Mutating a nanobody against a DUF1801 domain-containing protein

Target, a DUF1801 domain-containing protein from Paracoccaceae bacterium: MLLDPHRLEEQLREATAIDTGVRDAYLTFAHARFPGETTVRPAGHGYIERELRFEAKGDWLYSAVLNQKWVLWYFRKPALNAGLIDPGETKERFPVSEETSRGEIKLRVRGSAEALAVLKWVGAE

Starting nanobody, numbered sequentially along the chain: QVQLVESGGGLVQAGGSLRLSCAASGLTDSRNSMGWFRQAPGKEREFVAAIRWDGFARYADSVKGRFTISRDNSKNTQYLQMNSLKPEDTAVYYCAARNLYGKLKESNADYWGQGTQVTVSS

Computed backbone of the complex, before any changes:
């Protein structure tokens, strides 16, 4: 469930020169429907100005960071540690994904089709 | 009350084929992971194959290229096509499901079937 849709509108208004496919991907993530208690919160502060935080039961599971040429998606440590996301399986499904220095997995997403593939992977639509 | 019911096991000659089915009932969410484990006499139960609700499939190295897992989400049913069977494939095959969309492992399977015997004669 999307929290604070007004903040999402502000993010999109503030973000200039965003590729159309990237804007569509971000909106696809923002309106993701999870079967459980996962919420989507538009956020951003300091050098990460615009992101969506995917949170459940006090855990920040995923992040989608808005950039001009992609949405940078993160499978964060809480999701990995809870067994929601397996790193090896995820790298097989998304071969272009990369491991961060903190042991998380990141993936550049450039359109709605890619965003939907990621959402299916995390049990959303 | 969730039930997993396996079918399709039996006796087959080496090089032959079998198709296992597992029908799930009582699951509250179709966005699950389903799969197969097997246990030969005197051995630990081992992973065979799994399929996520989105169709992504995974196989044990020993069965890659010979076994194919598939699913019909409208029926909450999964299938294991076993080709080029070998005597070492002889085992009780257990259907398993995780009532969650992540990777299915023996340690996180929420539900198990009763098992179906597959015997491959030389």
């Amino acid at each position: 469930m999307l929290l604070d849709p007004h903040r999402l509108e502000e993010q999109l208004r503030e973000a200039t020169a965003i590729d159309t496919g990237v804007r569509d991907a971000y909106l696809t993530f923002a309106h993701a429907r999870f079967p459980g208690e996962t919420t989507v919160r538009p956020a951003g502060h300091g050098y990460i100005e615009r992101e969506l935080r995917f949170e459940a039961k006090g855990d920040w599971l995923y992040s989608a960071v808005l950039n001009q040429k992609w949405v940078l998606w993160y499978f964060r440590k809480p999701a990995l540690n809870a067994g929601l996301i397996d790193p090896g399986e995820t790298k097989e499904r998304f071969p272009v994904s990369e491991e961060t220095s903190r042991g998380e997995i990141k993936l550049r997403v450039r359109g709605s089709a890619e965003a939907l593939a990621v959402l299916k992977w995390v049990g959303a639509e | 009350q969730v039930q997993l019911v396996e079918s399709g096991g039996g006796l087959v000659q080496a090089g032959g084929s079998l198709r296992l089915s597992c029908a799930a009932s009582g699951l509250t969410d179709s966005r699950n992971s389903m799969g197969w484990f097997r246990q030969a006499p005197g051995k630990e139960r081992e992973f065979v194959a799994a399929i996520r609700w989105d169709g992504f499939a995974r196989y044990a190295d020993s069965v890659k290229g010979r076994f194919t897992i598939s699913r019909d989400n409208s029926k909450n049913t999964q299938y294991l096509q076993m080709n080029s069977l070998k005597p070492e494939d002889t085992a009780v095959y257990y259907c398993a499901a995780r009532n969650l969309y992540g990777k299915l492992k023996e340690s996180n399977a929420d539900y198990w079937g009763q098992g179906t015997q597959v015997t491959v004669s030389s």

All structures here are computed, and every effect comes from comparing those predictions, with nothing measured.

1. Lys103Asp has a strongly unfavorable predicted effect on binding. In the starting design, Lys103 in the binder's CDR3 lies against the target's Asp86 and Glu89 and forms a salt bridge with Asp86. Aspartate puts a negative charge beside these acidic residues, so repulsion is the likely problem. The mutant has no reliable modelled pose, and the starting design remains the running best.

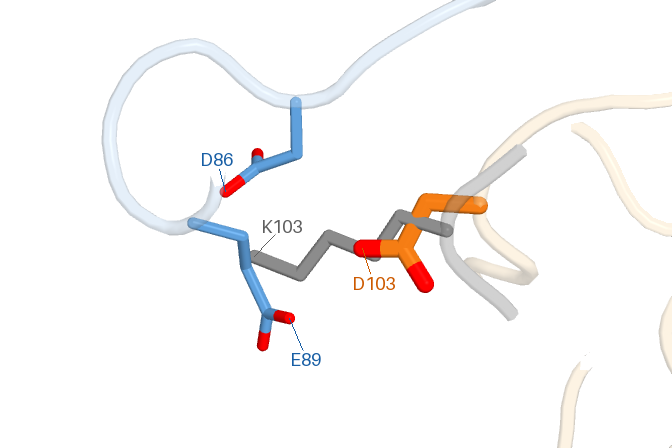
Lys103Asp beside the target's Asp86 and Glu89, with the old side chain in gray, the new one in orange and target residues in blue. Each close-up shows one of several predicted models, with close polar atoms joined by dashes; only those that persist from model to model count as bonds in the text.

2. What Phe56Met and Tyr101Trp together do to predicted binding is weaken it sharply. The binder's Phe56, in CDR2, rests against the target's helical residues Glu89, Glu92, Arg93 and Trp121. Its Tyr101, in CDR3, contacts target Leu84, Val122 and Gly123 and hydrogen bonds to the Val122 backbone. Methionine gives up a flat ring, while tryptophan adds bulk and loses the hydroxyl. The mutant cannot be placed with confidence, and either mutation could be responsible.

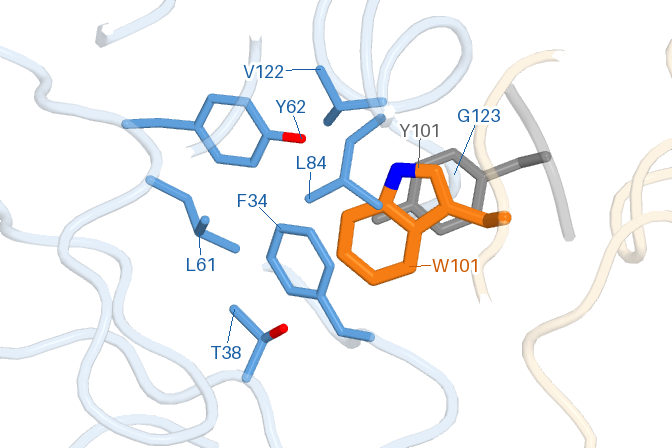
Tyr101Trp with target residues including Tyr62, Leu84, Val122 and Gly123.

3. Lys103Thr is predicted to impair binding, by a clear margin. Threonine is short and neutral, so it cannot replace lysine's salt bridge to the target's Asp86, and no dependable pose emerges. The setback is smaller than with aspartate. That ordering suggests that losing the long, positive side chain costs something, and that adding a negative charge costs more.

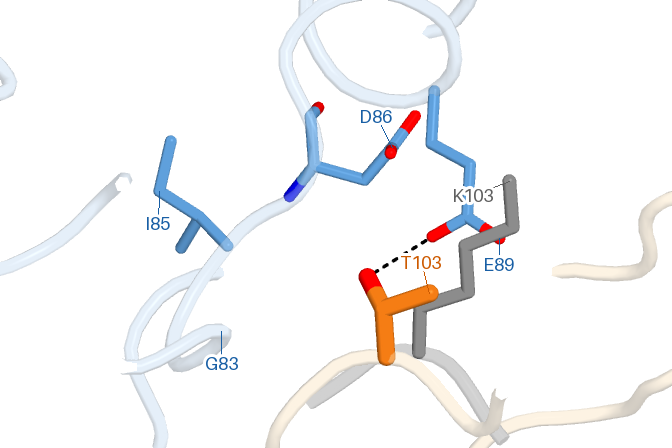
Lys103Thr near the target's Gly83, Ile85, Asp86 and Glu89.

4. With Leu100Gln and Lys105Arg, both in CDR3, the modelled complex weakens greatly. The binder's Leu100 makes a hydrophobic contact with the target's Leu84, whereas Lys105 has no consistent partner on the target. A polar amide in place of that leucine is the more obvious suspect. Still, the mutant's position is uncertain and the mutations come as a pair, so arginine cannot be cleared.

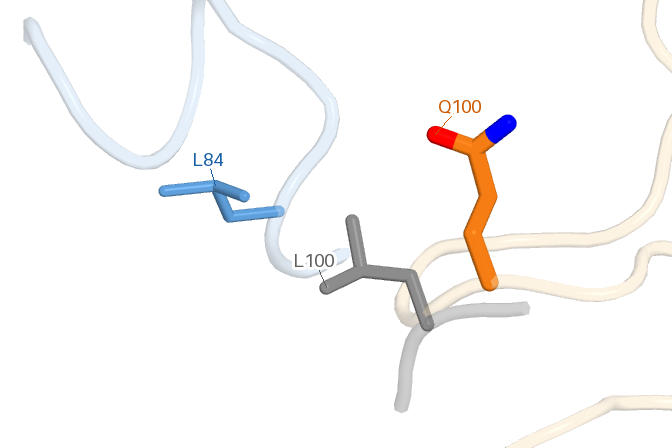
Leu100Gln next to the target's Leu84.

5. Arg31Tyr against the running best: a large predicted advantage to the running best. Arg31, in the binder's CDR1, hydrogen bonds to the backbone of target Arg33 and Gly123, leans on Pro35 and Glu125, and forms a salt bridge with Glu125. Arginine suits such a site because its charged tip can donate hydrogen bonds in several directions. Tyrosine is neutral and has only a hydroxyl to offer, which may be why it yields no trustworthy pose.

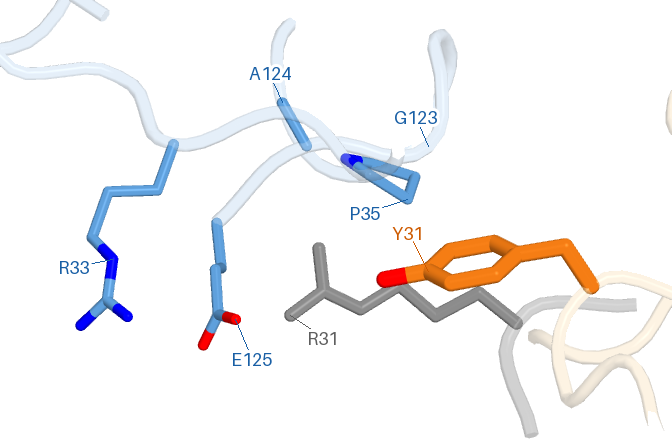
Arg31Tyr among the target's Arg33, Pro35, Gly123 and Glu125.

6. If the binder is given Arg31Phe, it is expected to bind the target much worse. Phenylalanine could in principle cover the target's Pro35, but its side chain can neither pair with Glu125 nor hydrogen bond to the backbone. The binding mode is again unresolved. With or without a hydroxyl, a ring seems a poor substitute for this arginine.

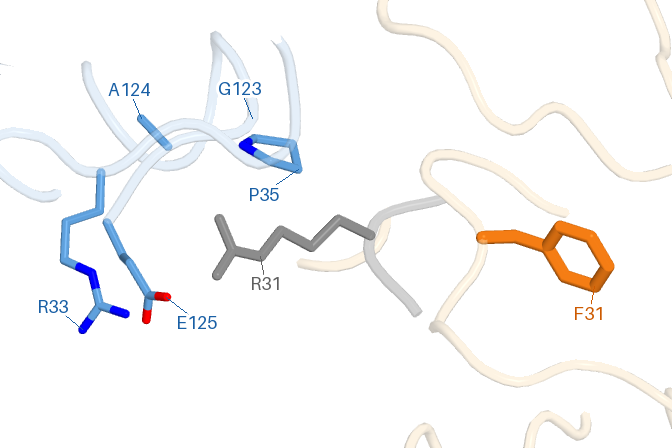
Arg31Phe, laid onto the earlier design's pose, with the target's Arg33, Pro35, Gly123 and Glu125.

7. The computed effect of Phe56Leu on binding is very unfavorable. Leucine keeps the position hydrophobic, yet the mutant finds no convincing placement. The binder's Phe56 spans the target's Glu89, Glu92, Arg93 and Trp121, and a broad aromatic face presumably covers that surface better than a smaller, branched group. Since this mutation is made alone, it shows that position 56 is sensitive in its own right.

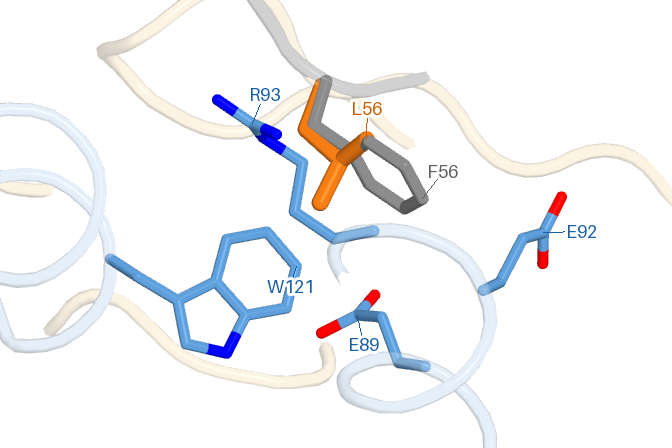
Leucine from Phe56Leu, laid onto the earlier design's pose, with the target's Glu89, Glu92, Arg93 and Trp121.

8. What Leu100Phe and Tyr101Leu do to predicted binding is strengthen it, and the pair becomes the running best. Phe100 keeps the contact with the target's Leu84. Leu101 gives up tyrosine's hydrogen bond to Val122 and only grazes target Leu84, Glu89, Trp121, Val122 and Gly123. Elsewhere, binder Gly102 gains a backbone-to-backbone hydrogen bond with Leu84, and binder Arg31 settles against Gly123. The salt bridges from binder Arg52 to Glu89 and from Lys103 to Asp86 disappear. CDR3 may be seating itself better overall, but neither mutation can take the credit on this evidence.

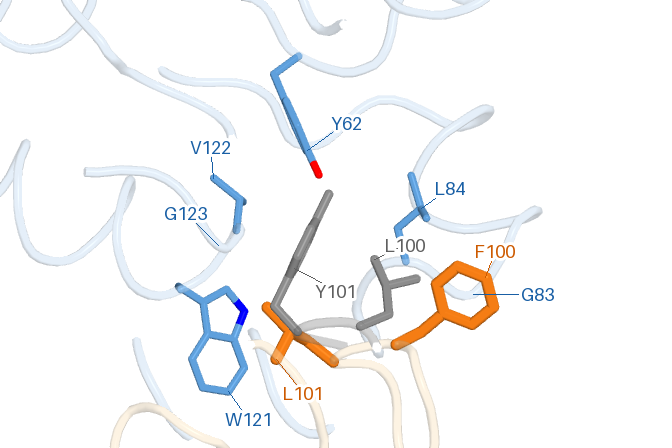
Leu100Phe and Tyr101Leu with target residues including Leu84, Trp121, Val122 and Gly123.

9. Gly102Asp is predicted to make binding plainly worse. The new aspartate touches the target's Gly83, Ile85 and Asp86, but the backbone hydrogen bond from position 102 to Leu84 is gone. So is the one from binder Arg98 to the Gly83 backbone. A side chain here may keep CDR3 from lying close to the target's loop, and a negative one is an awkward neighbor for Asp86.

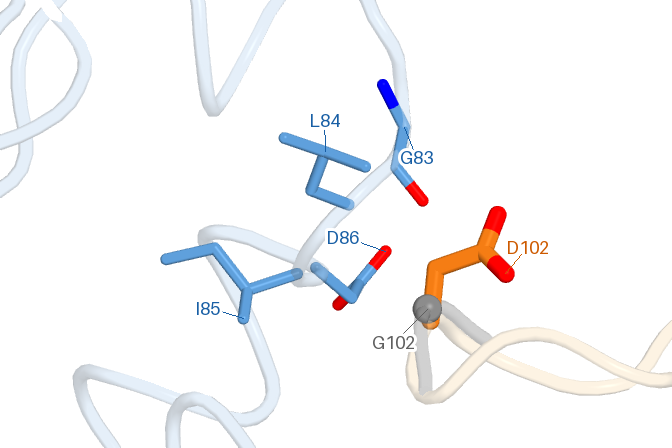
Gly102Asp beside the target's Gly83, Leu84, Ile85 and Asp86.

10. Owing to Phe56His and Arg58Tyr, the predicted complex becomes far weaker. In the running best, these CDR2 residues both contact the target's Glu89, Arg58 through a salt bridge. Histidine is a smaller, more polar ring than phenylalanine, and tyrosine has no charge to pair with glutamate. Both losses are plausible causes, and the uncertain pose does nothing to separate them.

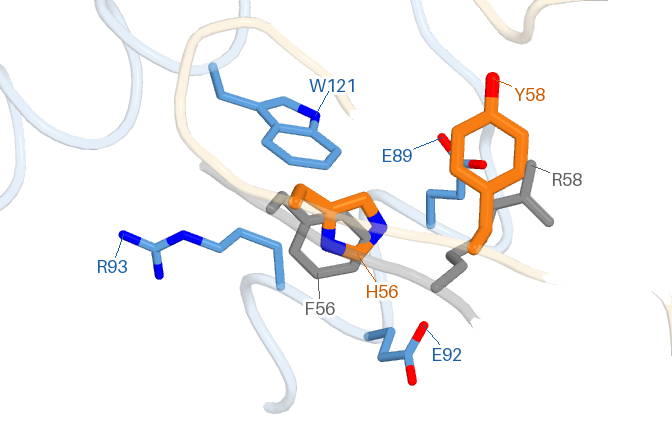
Phe56His and Arg58Tyr facing the target's Glu89, Glu92, Arg93 and Trp121.

11. Comparing Arg31Leu with the running best, predicted binding heavily favors the running best. There, binder Arg31 contacts target Pro35, hydrogen bonds to the Gly123 backbone and pairs with Glu125. Leucine offers only hydrophobic surface and leaves the binder without a well-defined pose. Aliphatic and aromatic replacements thus fare alike, which points to arginine's charge and hydrogen bonding as the features that matter.

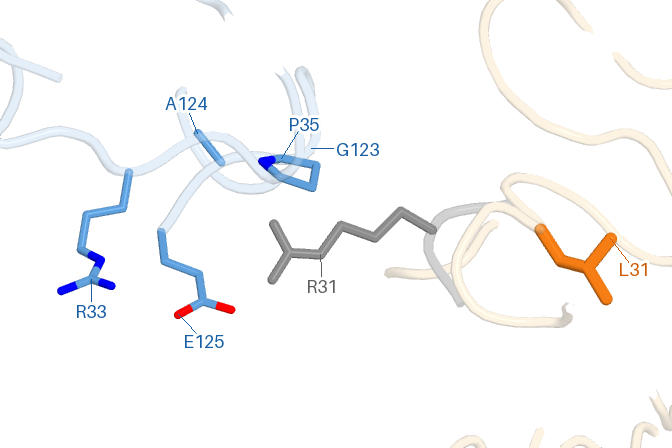
Arg31Leu, laid onto the earlier design's pose, with the target's Arg33, Pro35, Gly123 and Glu125.

12. Given Phe100Ile, the binder is expected to bind the target better, and this mutant takes over as the running best. Isoleucine only brushes the target's Gly83 and Leu84, where phenylalanine sat firmly against Leu84. The salt bridges from binder Arg52 to Glu89 and Lys103 to Asp86 return, while the Gly102 hydrogen bond to Leu84 and the Arg31 packing against Gly123 drop out. The gain may therefore be indirect, with a compact side chain letting nearby charges line up.

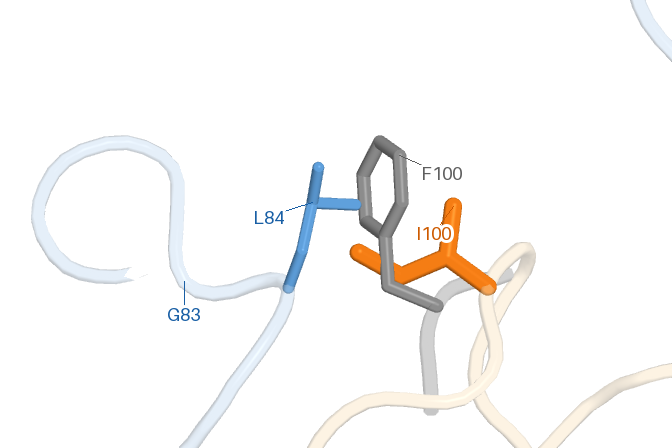
Phe100Ile next to the target's Gly83 and Leu84.

13. Arg52Glu with Leu101Ile has a severely unfavorable modelled effect on binding. The binder's Arg52, in CDR2, forms a salt bridge with target Glu89, lies against Trp121 and hydrogen bonds to its backbone. Glutamate would face Glu89 with a like charge and cannot donate that hydrogen bond. Isoleucine is a milder change to a leucine that just skims target Lys120 through Gly123. Charge reversal is the likelier culprit, though it is not tested alone and no credible pose is found.

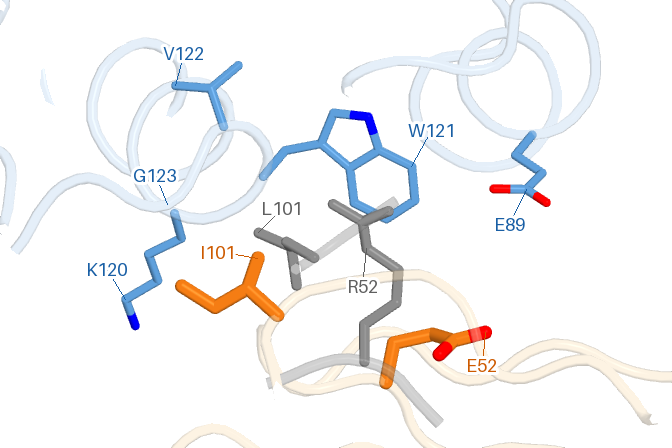
Arg52Glu and Leu101Ile with the target's Glu89, Lys120, Trp121, Val122 and Gly123.

14. What Leu101Tyr does to computed binding is weaken it greatly. The restored tyrosine nestles against the target's Leu84, Val122 and Gly123 and hydrogen bonds to Tyr62 and the Val122 backbone. That looks richer than leucine's light touch, so the contacts do not explain the result. This single mutation does show that leucine is preferred at 101 when the binder has Ile100, and it hints that Tyr101Leu contributed to the gain in mutant 8.

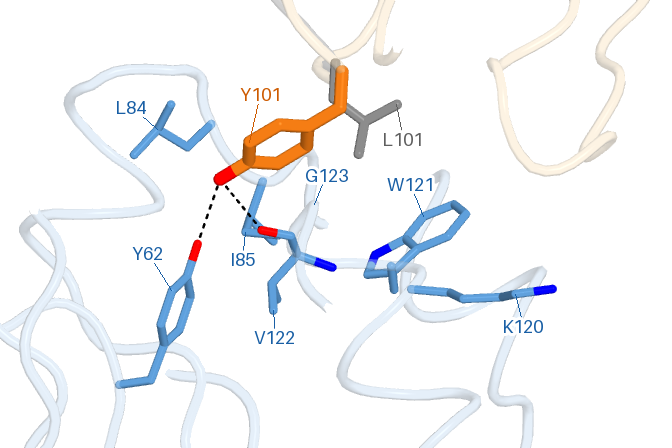
Leu101Tyr with target residues including Tyr62, Leu84, Val122 and Gly123.

15. Asp29Asn is predicted to improve binding, making it the new running best. Asp29, in the binder's CDR1, has only a glancing contact with target Pro35, and asparagine has no lasting contact at all. The differences appear elsewhere: binder Ile100 and Leu101 close onto Leu84, and Arg31 onto Gly123. Arg31 loses its packing against Glu125 but keeps the salt bridge, while Arg52 loses its salt bridge to Glu89. Removing a negative charge may help against this acidic face, though no direct contact accounts for the gain.

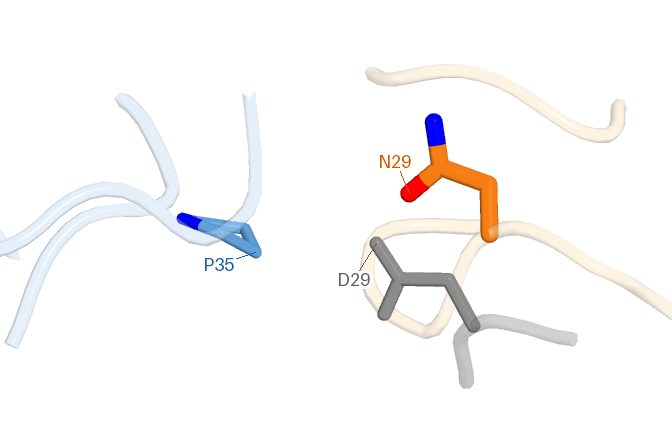
Asp29Asn near the target's Pro35.

16. With Arg58Lys and Gly102Trp, the complex is predicted to weaken drastically. Lysine keeps the charge that binder Arg58 presents to target Glu89, but has less reach and hydrogen bonding capacity. Tryptophan puts a very large side chain where binder Gly102 sits lightly against Gly83 and Leu84. Crowding would fit the earlier aspartate result, but with paired mutations and no reliable pose, that remains an inference.

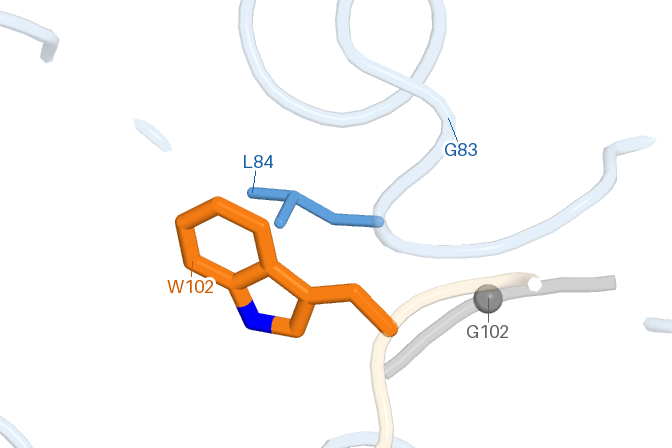
Gly102Trp beside the target's Gly83 and Leu84.

The best design overall is mutant 15, which carries Asp29Asn, Leu100Ile and Tyr101Leu relative to the start. It has a confidently modelled interface and is predicted to bind far better than the starting nanobody.

Final sequence: QVQLVESGGGLVQAGGSLRLSCAASGLTNSRNSMGWFRQAPGKEREFVAAIRWDGFARYADSVKGRFTISRDNSKNTQYLQMNSLKPEDTAVYYCAARNILGKLKESNADYWGQGTQVTVSS

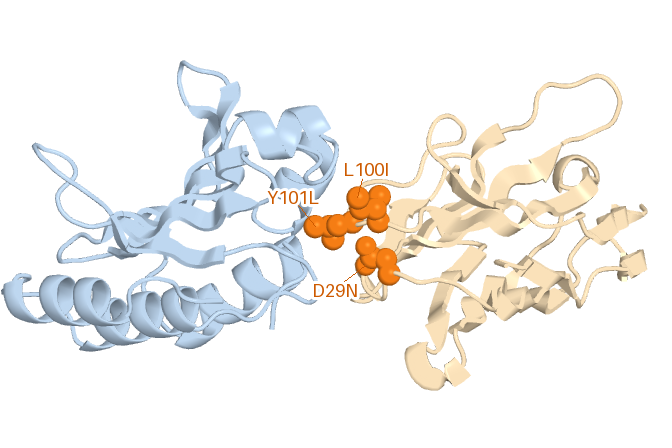
The whole final complex, with the target in pale blue, the binder in pale orange and the side chains that differ from the start as orange spheres.

For this target, the predictions favor positive side chains facing its acidic residues: binder Arg31 at Glu125, Arg58 at Glu89 and Lys103 at Asp86. The evidence is most direct for positions 31 and 103, since Arg58 is only ever mutated alongside another residue. They also favor keeping Phe56 across the helical surface of Glu89, Glu92, Arg93 and Trp121, and binder Arg52 against Trp121. The binder's Trp53 and Asp54 contact target Lys120 but go untested.

Around the target's Leu84 and Val122, the preference is for medium-sized aliphatic residues, Ile100 and Leu101, followed by glycine at 102. Neutral asparagine is preferred to aspartate at binder position 29. The predictions argue against acidic residues near Asp86 and Glu89, uncharged replacements for Arg31 or Lys103, a smaller side chain at 56, and added bulk at 101 or 102, even when it brings extra contacts.